Side-chain substitutions in a minibinder for a HicB family antitoxin

A cysteine, set in a helix near a glutamate and an aspartate, is the most distinctive residue of this site on the type II toxin-antitoxin system HicB family antitoxin from Gluconobacter thailandicus. The binder is a helical protein of 64 residues. Every structure and every effect on binding described here is computed, with no experiment behind it.

Target sequence: AKTGRSSSVSLQSLNQNSLQKSMGPEPSHDTAPEEANGASNNQKHRKAIRSETQMTSYIGLIHKDPESDFGVTFPDFPGCVSAGDTLDDAKAMGTEALNGHVKCMAEDGYSLPKPSTLEAIMADPDNASGVAFLVSVETPSKPVRVNVMLDEKLLEVIAGANMNRSRFLVAAAWEKLKRDHVI

Starting binder: MSWEYKKILIDQLIELMKQDTEEGMLAVYDEYAAKMRAAGGDDTAMYQLYTVYSNHVRMWRMAQ

Structure prediction before any mutation:
Amino acid sequence: AKTGRSSSVSLQSLNQNSLQKSMGPEPSHDTAPEEANGASNNQKHRKAIRSETQMTSYIGLIHKDPESDFGVTFPDFPGCVSAGDTLDDAKAMGTEALNGHVKCMAEDGYSLPKPSTLEAIMADPDNASGVAFLVSVETPSKPVRVNVMLDEKLLEVIAGANMNRSRFLVAAAWEKLKRDHVI
Amino acid sequence: MSWEYKKILIDQLIELMKQDTEEGMLAVYDEYAAKMRAAGGDDTAMYQLYTVYSNHVRMWRMAQ
Repeated sequence: AKTGRSSSVSLQSLNQNSLQKSMGPEPSHDTAPEEANGASNNQKHRKAIRSETQMTSYIGLIHKDPESDFGVTFPDFPGCVSAGDTLDDAKAMGTEALNGHVKCMAEDGYSLPKPSTLEAIMADPDNASGVAFLVSVETPSKPVRVNVMLDEKLLEVIAGANMNRSRFLVAAAWEKLKRDHVI
Repeated sequence: MSWEYKKILIDQLIELMKQDTEEGMLAVYDEYAAKMRAAGGDDTAMYQLYTVYSNHVRMWRMAQ
């Protein structure tokens, strides 16, 4: 495969074909990640408010070979790894890594997987030597179904690039909010 | 996923954490993409490797 062939390191310039082919445990329905609440005049008001936080726990596995640092994998999140010089450091870095991975998934319009049980994880021989620990992450906001009117040609371009429409819109919206300094 | 692939993912992260620039992070990714392919990684393994890189860059940018 040819991942990394971007000349300027655009994370979104990679065609999402490999995601569609291989893994996405995502359901066939696409959903927008957030309601369009217009809070606009708030201009850097320092979000003083925290709504009620929902947390979900996932199992991480700590690995150690005699000649290496501690490594961390997350069976429910392939491609989320961490490392540390000590057991405590590996746990802390693993927690940070999973929270970051979940944040990136939410920005890209993906839903979180259902947490696997310890029994299911440890039944896999590739996991058998790992030491399990729990990591709690903040659950992303619930997706809400909305209807929008979009230009037909725009939708054709998105479909022609093998992009999931809802995920594209979610990612584009977050990117524009960051670019315009709203968040 | 096999331990060999997991180790490549983890080793990439360790090297990414040593970099202070996006150019350095990209160079690490390119090196580890070659290593993953040499180890027989398919498109799924390659995407996981990219995910490690992408997450790191995104988190690094937020910390700047």

Binder helix 1 lies across the target strands carrying H63, G71, T73 and V81 to A83. Helix 3 runs from the target loop at P78 and G79 to the helix bearing that cysteine, C104. Each design is made from the running best and compared with it. Substituted residues always belong to the binder.

Design 1. M17→R replaces a helix 1 methionine that has no steady contact with the target. The modelled interaction gets stronger, and this design becomes the running best. The pose shifts, and R17 hydrogen-bonds to target S82 and the backbone of A83. Arginine probably helps by bringing hydrogen-bond donors to polar groups that methionine left unused.

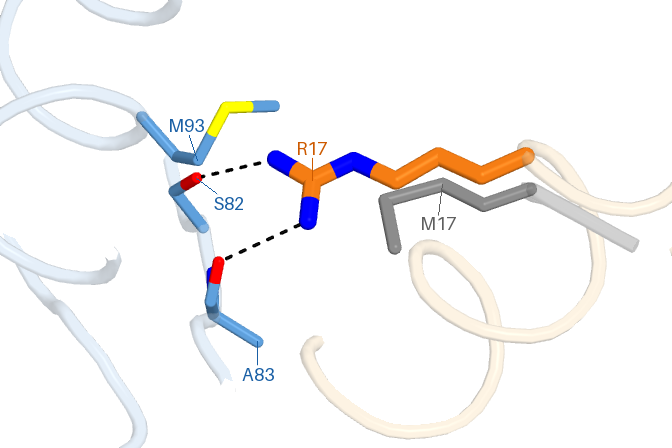
M17→R near target S82, A83 and M93, with the old side chain gray, the new one orange and target residues blue. Only one of the repeated predictions is pictured each time, with dashes for its possible hydrogen bonds; a bond that most other predictions lack is treated as absent in the text.

Design 2. L13→K + Y47→F alters a helix 1 leucine resting against target V81 and S82, and a helix 3 tyrosine that now lacks a steady partner. The pair is predicted to be helpful, and both substitutions enter the running best. K13 retains V81, while F47 makes no lasting contact. In the shifted pose, binder R17 forms a salt bridge with target E96, and binder M59 reaches target K103. This reseating may explain the gain, which cannot be assigned to either substitution alone.

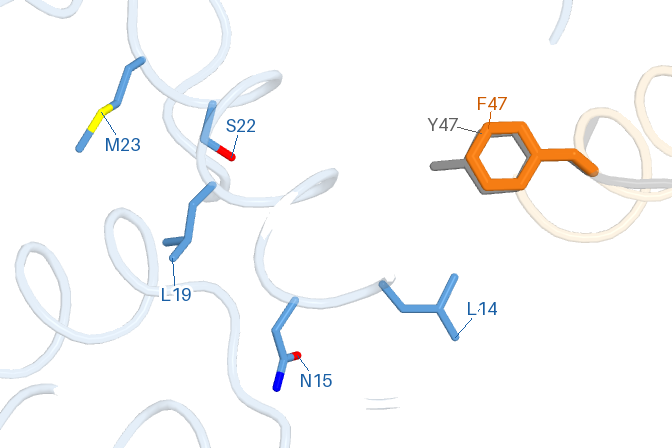
Y47→F, shown with target L14, N15, L19, S22 and M23.

Design 3. Q48→E puts a charge on a helix 3 residue that lies against target P78 and G79. The modelled interaction is essentially unchanged, so the running best stays. E48 keeps these contacts and hydrogen-bonds to the G79 backbone, while binder F47 meets target L14. Glutamate, similar in size to glutamine, seems to fit the loop equally well.

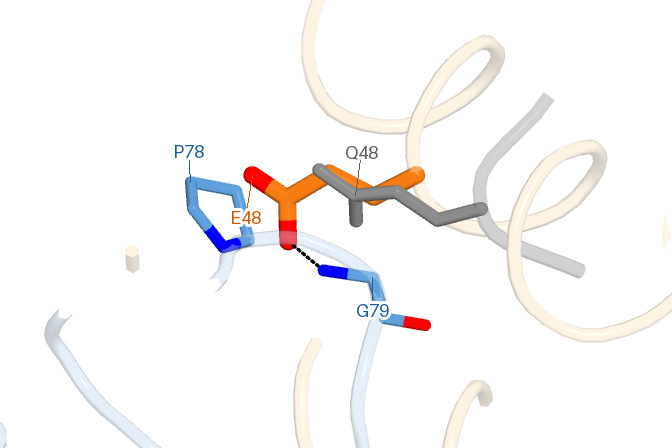
Q48→E beside target P78 and G79.

Design 4. R58→Q removes a helix 3 arginine that lies along target C104, hydrogen-bonds to its backbone and forms salt bridges with E107 and D108. The modelled interaction gets much weaker, and arginine is retained. Q58 still touches C104 and hydrogen-bonds to E107, but the pose moves and binder R17 loses target E96. A shorter, neutral amide apparently cannot replace a positive charge facing this acidic patch.

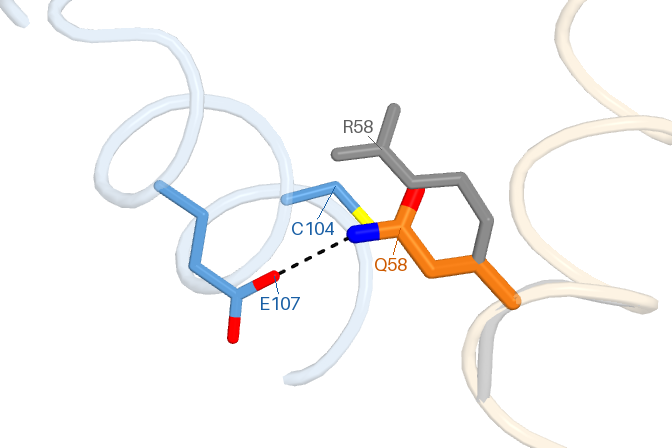
R58→Q with target C104 and E107, the old binder superimposed on the new pose.

Design 5. K6→R + V52→N involves both contacting helices. K6 touches target T73 and hydrogen-bonds to N127 and the D126 backbone, while V52 covers target G79 and V81. The combination is predicted to be harmful and is dropped. R6 gains H63 but loses N127, and N52 only grazes its former partners. Binder W3, R17 and T51 lose target H63, E96 and G79, respectively. A polar amide may suit the nonpolar patch poorly, although R6 could also be responsible.

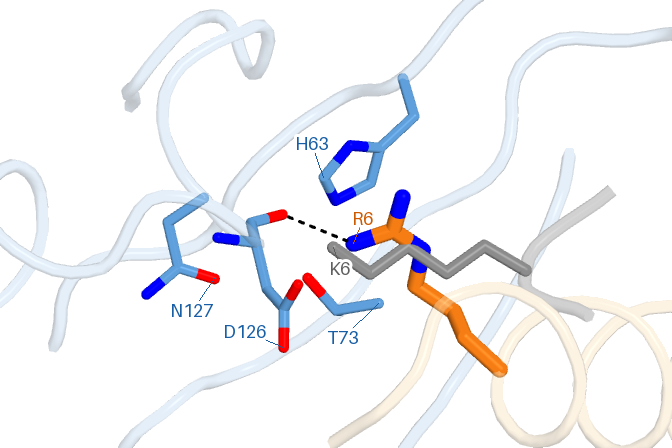
K6→R among target H63, T73, D126 and N127.

Design 6. L9→V + M62→W shortens a helix 1 leucine touching target V81 and enlarges a helix 3 methionine touching target K103. Binding is predicted to be far weaker, and neither substitution is kept. V9 still meets V81, and W62 spans K103 and E107. However, binder K6 leaves target T73, and binder R17 loses S82 and E96. These losses suggest that helix 1 sits less well, but the pair does not reveal which substitution is responsible.

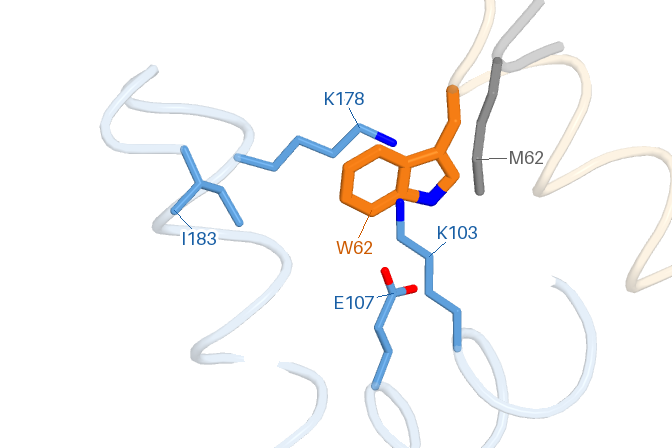
M62→W with target K103, E107, K178 and I183.

Design 7. L9→V alone changes the leucine that rests on target V81. This substitution is predicted to be very harmful, so leucine stays. V9 remains against V81 and binder F47 picks up target L14, yet the links from binder K6 to T73 and R17 to E96 disappear again. Short, β-branched valine may support the helix less well than leucine. It is enough to account for the loss in design 6, leaving the effect of W62 unknown.

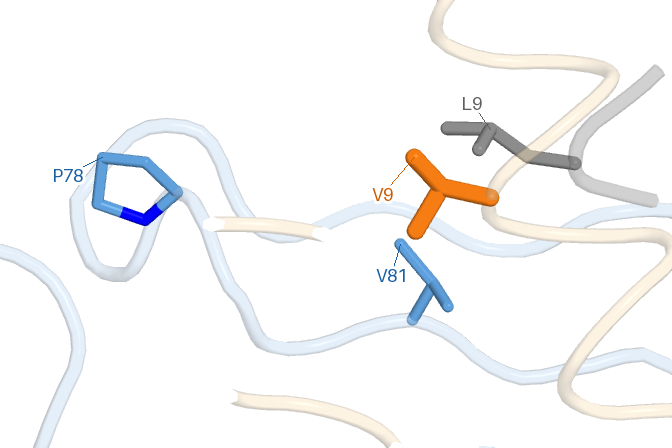
L9→V next to target P78 and V81.

Design 8. Q48→F places an aromatic ring where glutamine meets target P78 and G79. The change is predicted to be harmless, with no benefit to carry forward. F48 holds the loop contacts and also reaches target S22. Since an amide, an acid and a ring perform alike, this position probably demands little in the way of specific chemistry.

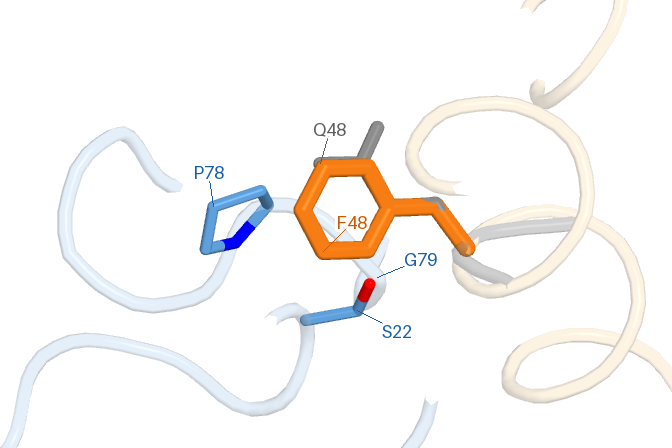
Q48→F with target S22, P78 and G79, the old binder overlaid on the new pose.

Design 9. R17→K + Q48→E pairs the glutamate beside target P78 and G79 with a change in helix 1. There, R17 hydrogen-bonds to target S82 and the A83 and M93 backbones, leans on M93 and pairs with E96. The modelled interaction holds about level, and the running best stands. The pose shifts, E48 stays on the loop, and K17 merely brushes A83 and M93. The contacts do not explain this tolerance. A long, positive side chain may matter more than arginine's particular bonds.

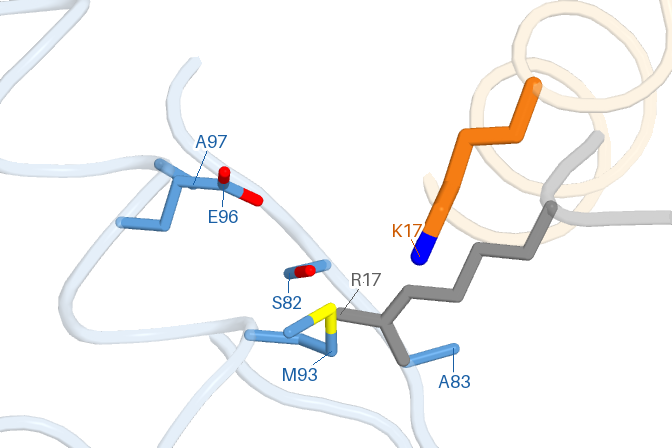
R17→K near target S82, A83, M93, E96 and A97.

Design 10. K7→F replaces a helix 1 lysine that only skims target D65 and S68. The modelled interaction weakens sharply, and lysine is kept. F7 presses against D65, the pose changes, and binder R17 parts from target E96. The likely cost is exchanging a flexible positive side chain for a bulky nonpolar ring beside an acidic loop.

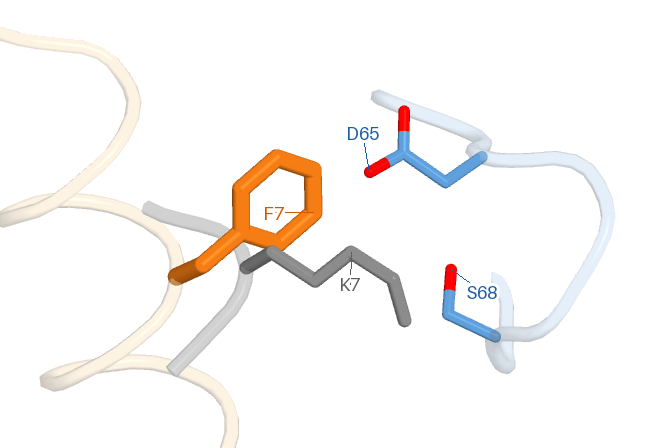
K7→F beside target D65 and S68.

Design 11. K13→F substitutes the helix 1 lysine lying against target V81. Phenylalanine is predicted to be harmful here and is not adopted. F13 contacts S82 instead, while binder R17 loses its S82 hydrogen bond, its packing with M93 and its E96 salt bridge. The ring may crowd R17, which sits one helical turn away.

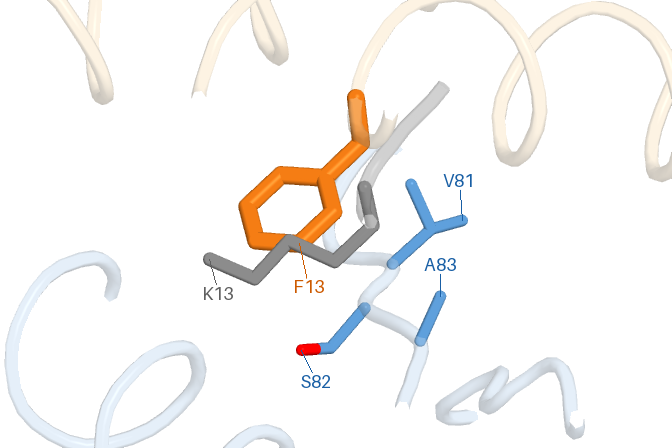
K13→F with target V81, S82 and A83.

Design 12. I10→S puts a small polar residue in place of the helix 1 isoleucine covering target G71 and V81. The modelled interaction becomes far weaker, and isoleucine remains. The variant cannot be placed reliably on the target, so its contacts are unknown. Glycine leaves room for a partner's side chain, and serine is probably too small and polar to fill it.

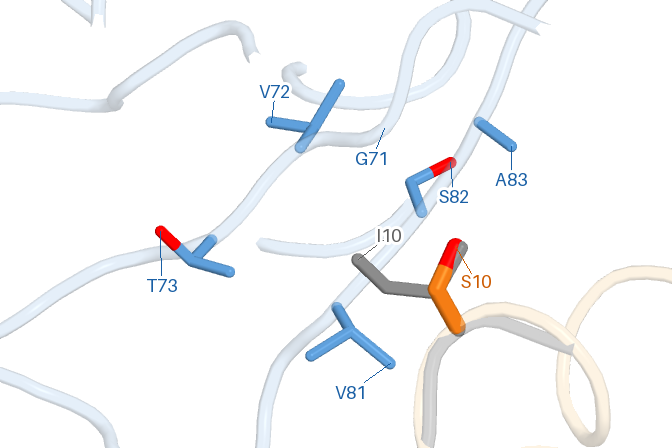
I10→S with target G71, V72, T73, V81, S82 and A83, the variant superimposed on the earlier design's pose.

Design 13. N55→T changes a helix 3 asparagine that hydrogen-bonds to target H101 and touches C104. Predicted binding stays much the same, as does the running best. T55 nestles against both residues without the hydrogen bond, and binder F47 contacts target L14. A compact fit seems able to substitute for that bond.

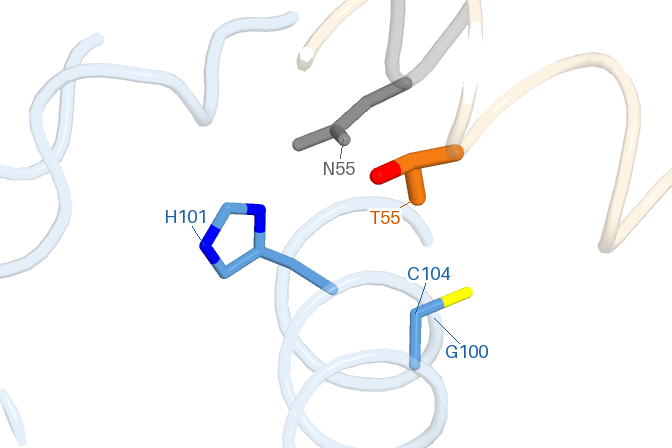
N55→T near target G100, H101 and C104.

Design 14. K6→R + I10→M alters the lysine contacting target T73, D126 and N127, and the isoleucine over G71 and V81. Together they are predicted to be strongly harmful, and both are discarded. R6 touches H63 and T73 and forms a salt bridge with D65, while M10 retains only G71. Binder W3, K13 and R17 lose target H63, V81 and E96, respectively. Poorer coverage of V81 is a plausible cause, but neither substitution is isolated.

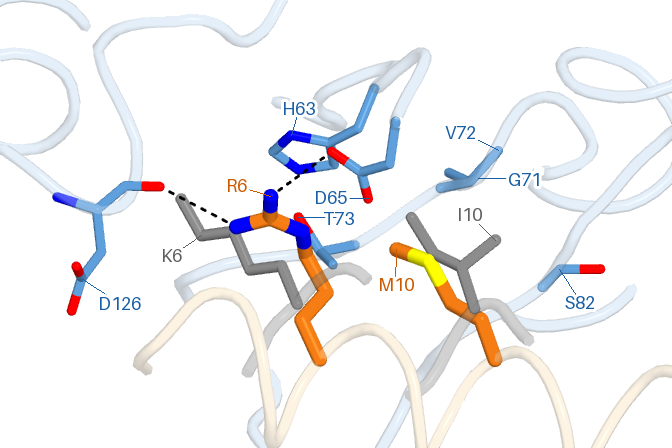
K6→R + I10→M with target H63, D65, G71, V72, T73, S82 and D126.

Design 15. L9→F + K13→L changes two helix 1 residues that contact target V81, restoring the original leucine at position 13. The modelled interaction gets weaker, so the running best is unchanged. Both new residues touch V81, and L13 regains S82. The links from binder R17 to target E96 and M59 to K103, acquired in design 2, vanish. This is consistent with lysine favoring a better pose, though F9 may contribute to the loss.

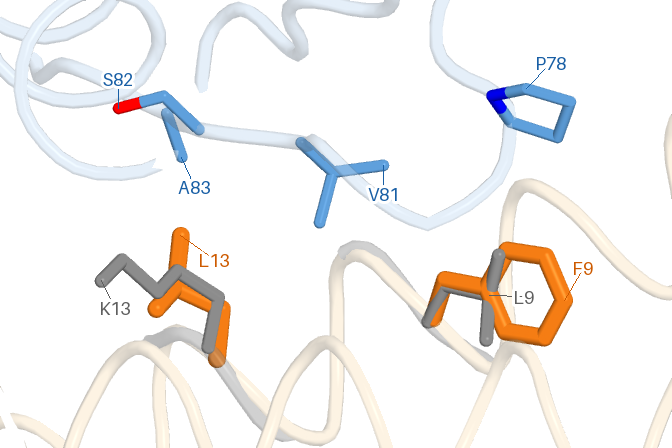
L9→F + K13→L around target P78, V81, S82 and A83.

Design 16. K6→N shortens the lysine that lies against target T73 and hydrogen-bonds to D126 and N127. Asparagine is predicted to be harmless, though no improvement, and is not carried forward. N6 keeps only T73, and binder F47 gains target L14. The lysine's hydrogen bonds therefore appear dispensable.

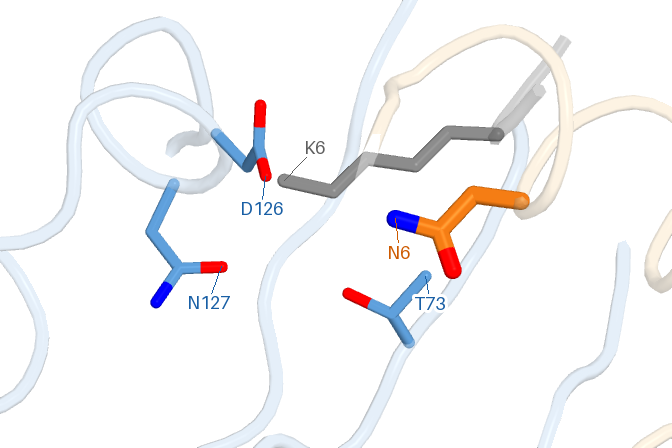
K6→N with target T73, D126 and N127.

Design 17. L9→I + N55→Q changes the leucine on target V81 and lengthens the asparagine facing H101 and C104. The modelled interaction is much weaker, and the pair is set aside. No dependable pose emerges from which to read contacts. Isoleucine is β-branched like the unfavorable valine, but glutamine could also be too long for its place.

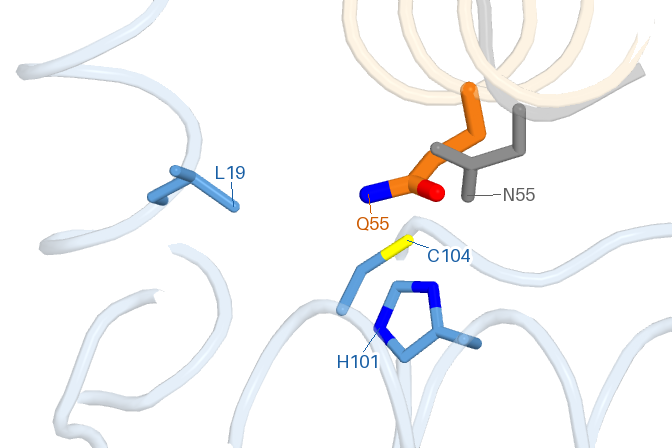
N55→Q with target L19, H101 and C104.

The best design overall is design 2, which carries L13→K + M17→R + Y47→F. Its interface is predicted with confidence, and its modelled interaction is far stronger than that of the starting binder.

Final binder: MSWEYKKILIDQKIELRKQDTEEGMLAVYDEYAAKMRAAGGDDTAMFQLYTVYSNHVRMWRMAQ

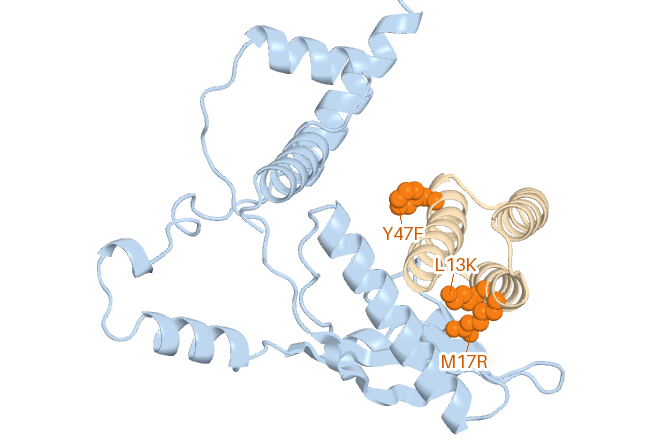
The whole final complex, with the target pale blue, the binder pale orange and side chains that differ from the start as orange spheres.

The predictions favor a binder that covers target V81 and the neighboring glycines with closely fitting nonpolar side chains: leucine at binder position 9, isoleucine at 10 and, less certainly, valine at 52. Around this patch they favor long, positive residues: arginine at 58 facing target C104, E107 and D108, arginine or probably lysine at 17 near E96, lysine at 7 beside D65, and apparently lysine at 13. There is more freedom at position 48, while 55 accepts asparagine or threonine and 6 accepts lysine or asparagine. The changes to avoid are valine at 9, serine at 10, glutamine at 58 and phenylalanine at 7 or 13. Arginine at 6 is also suspect, although it appears only alongside other substitutions.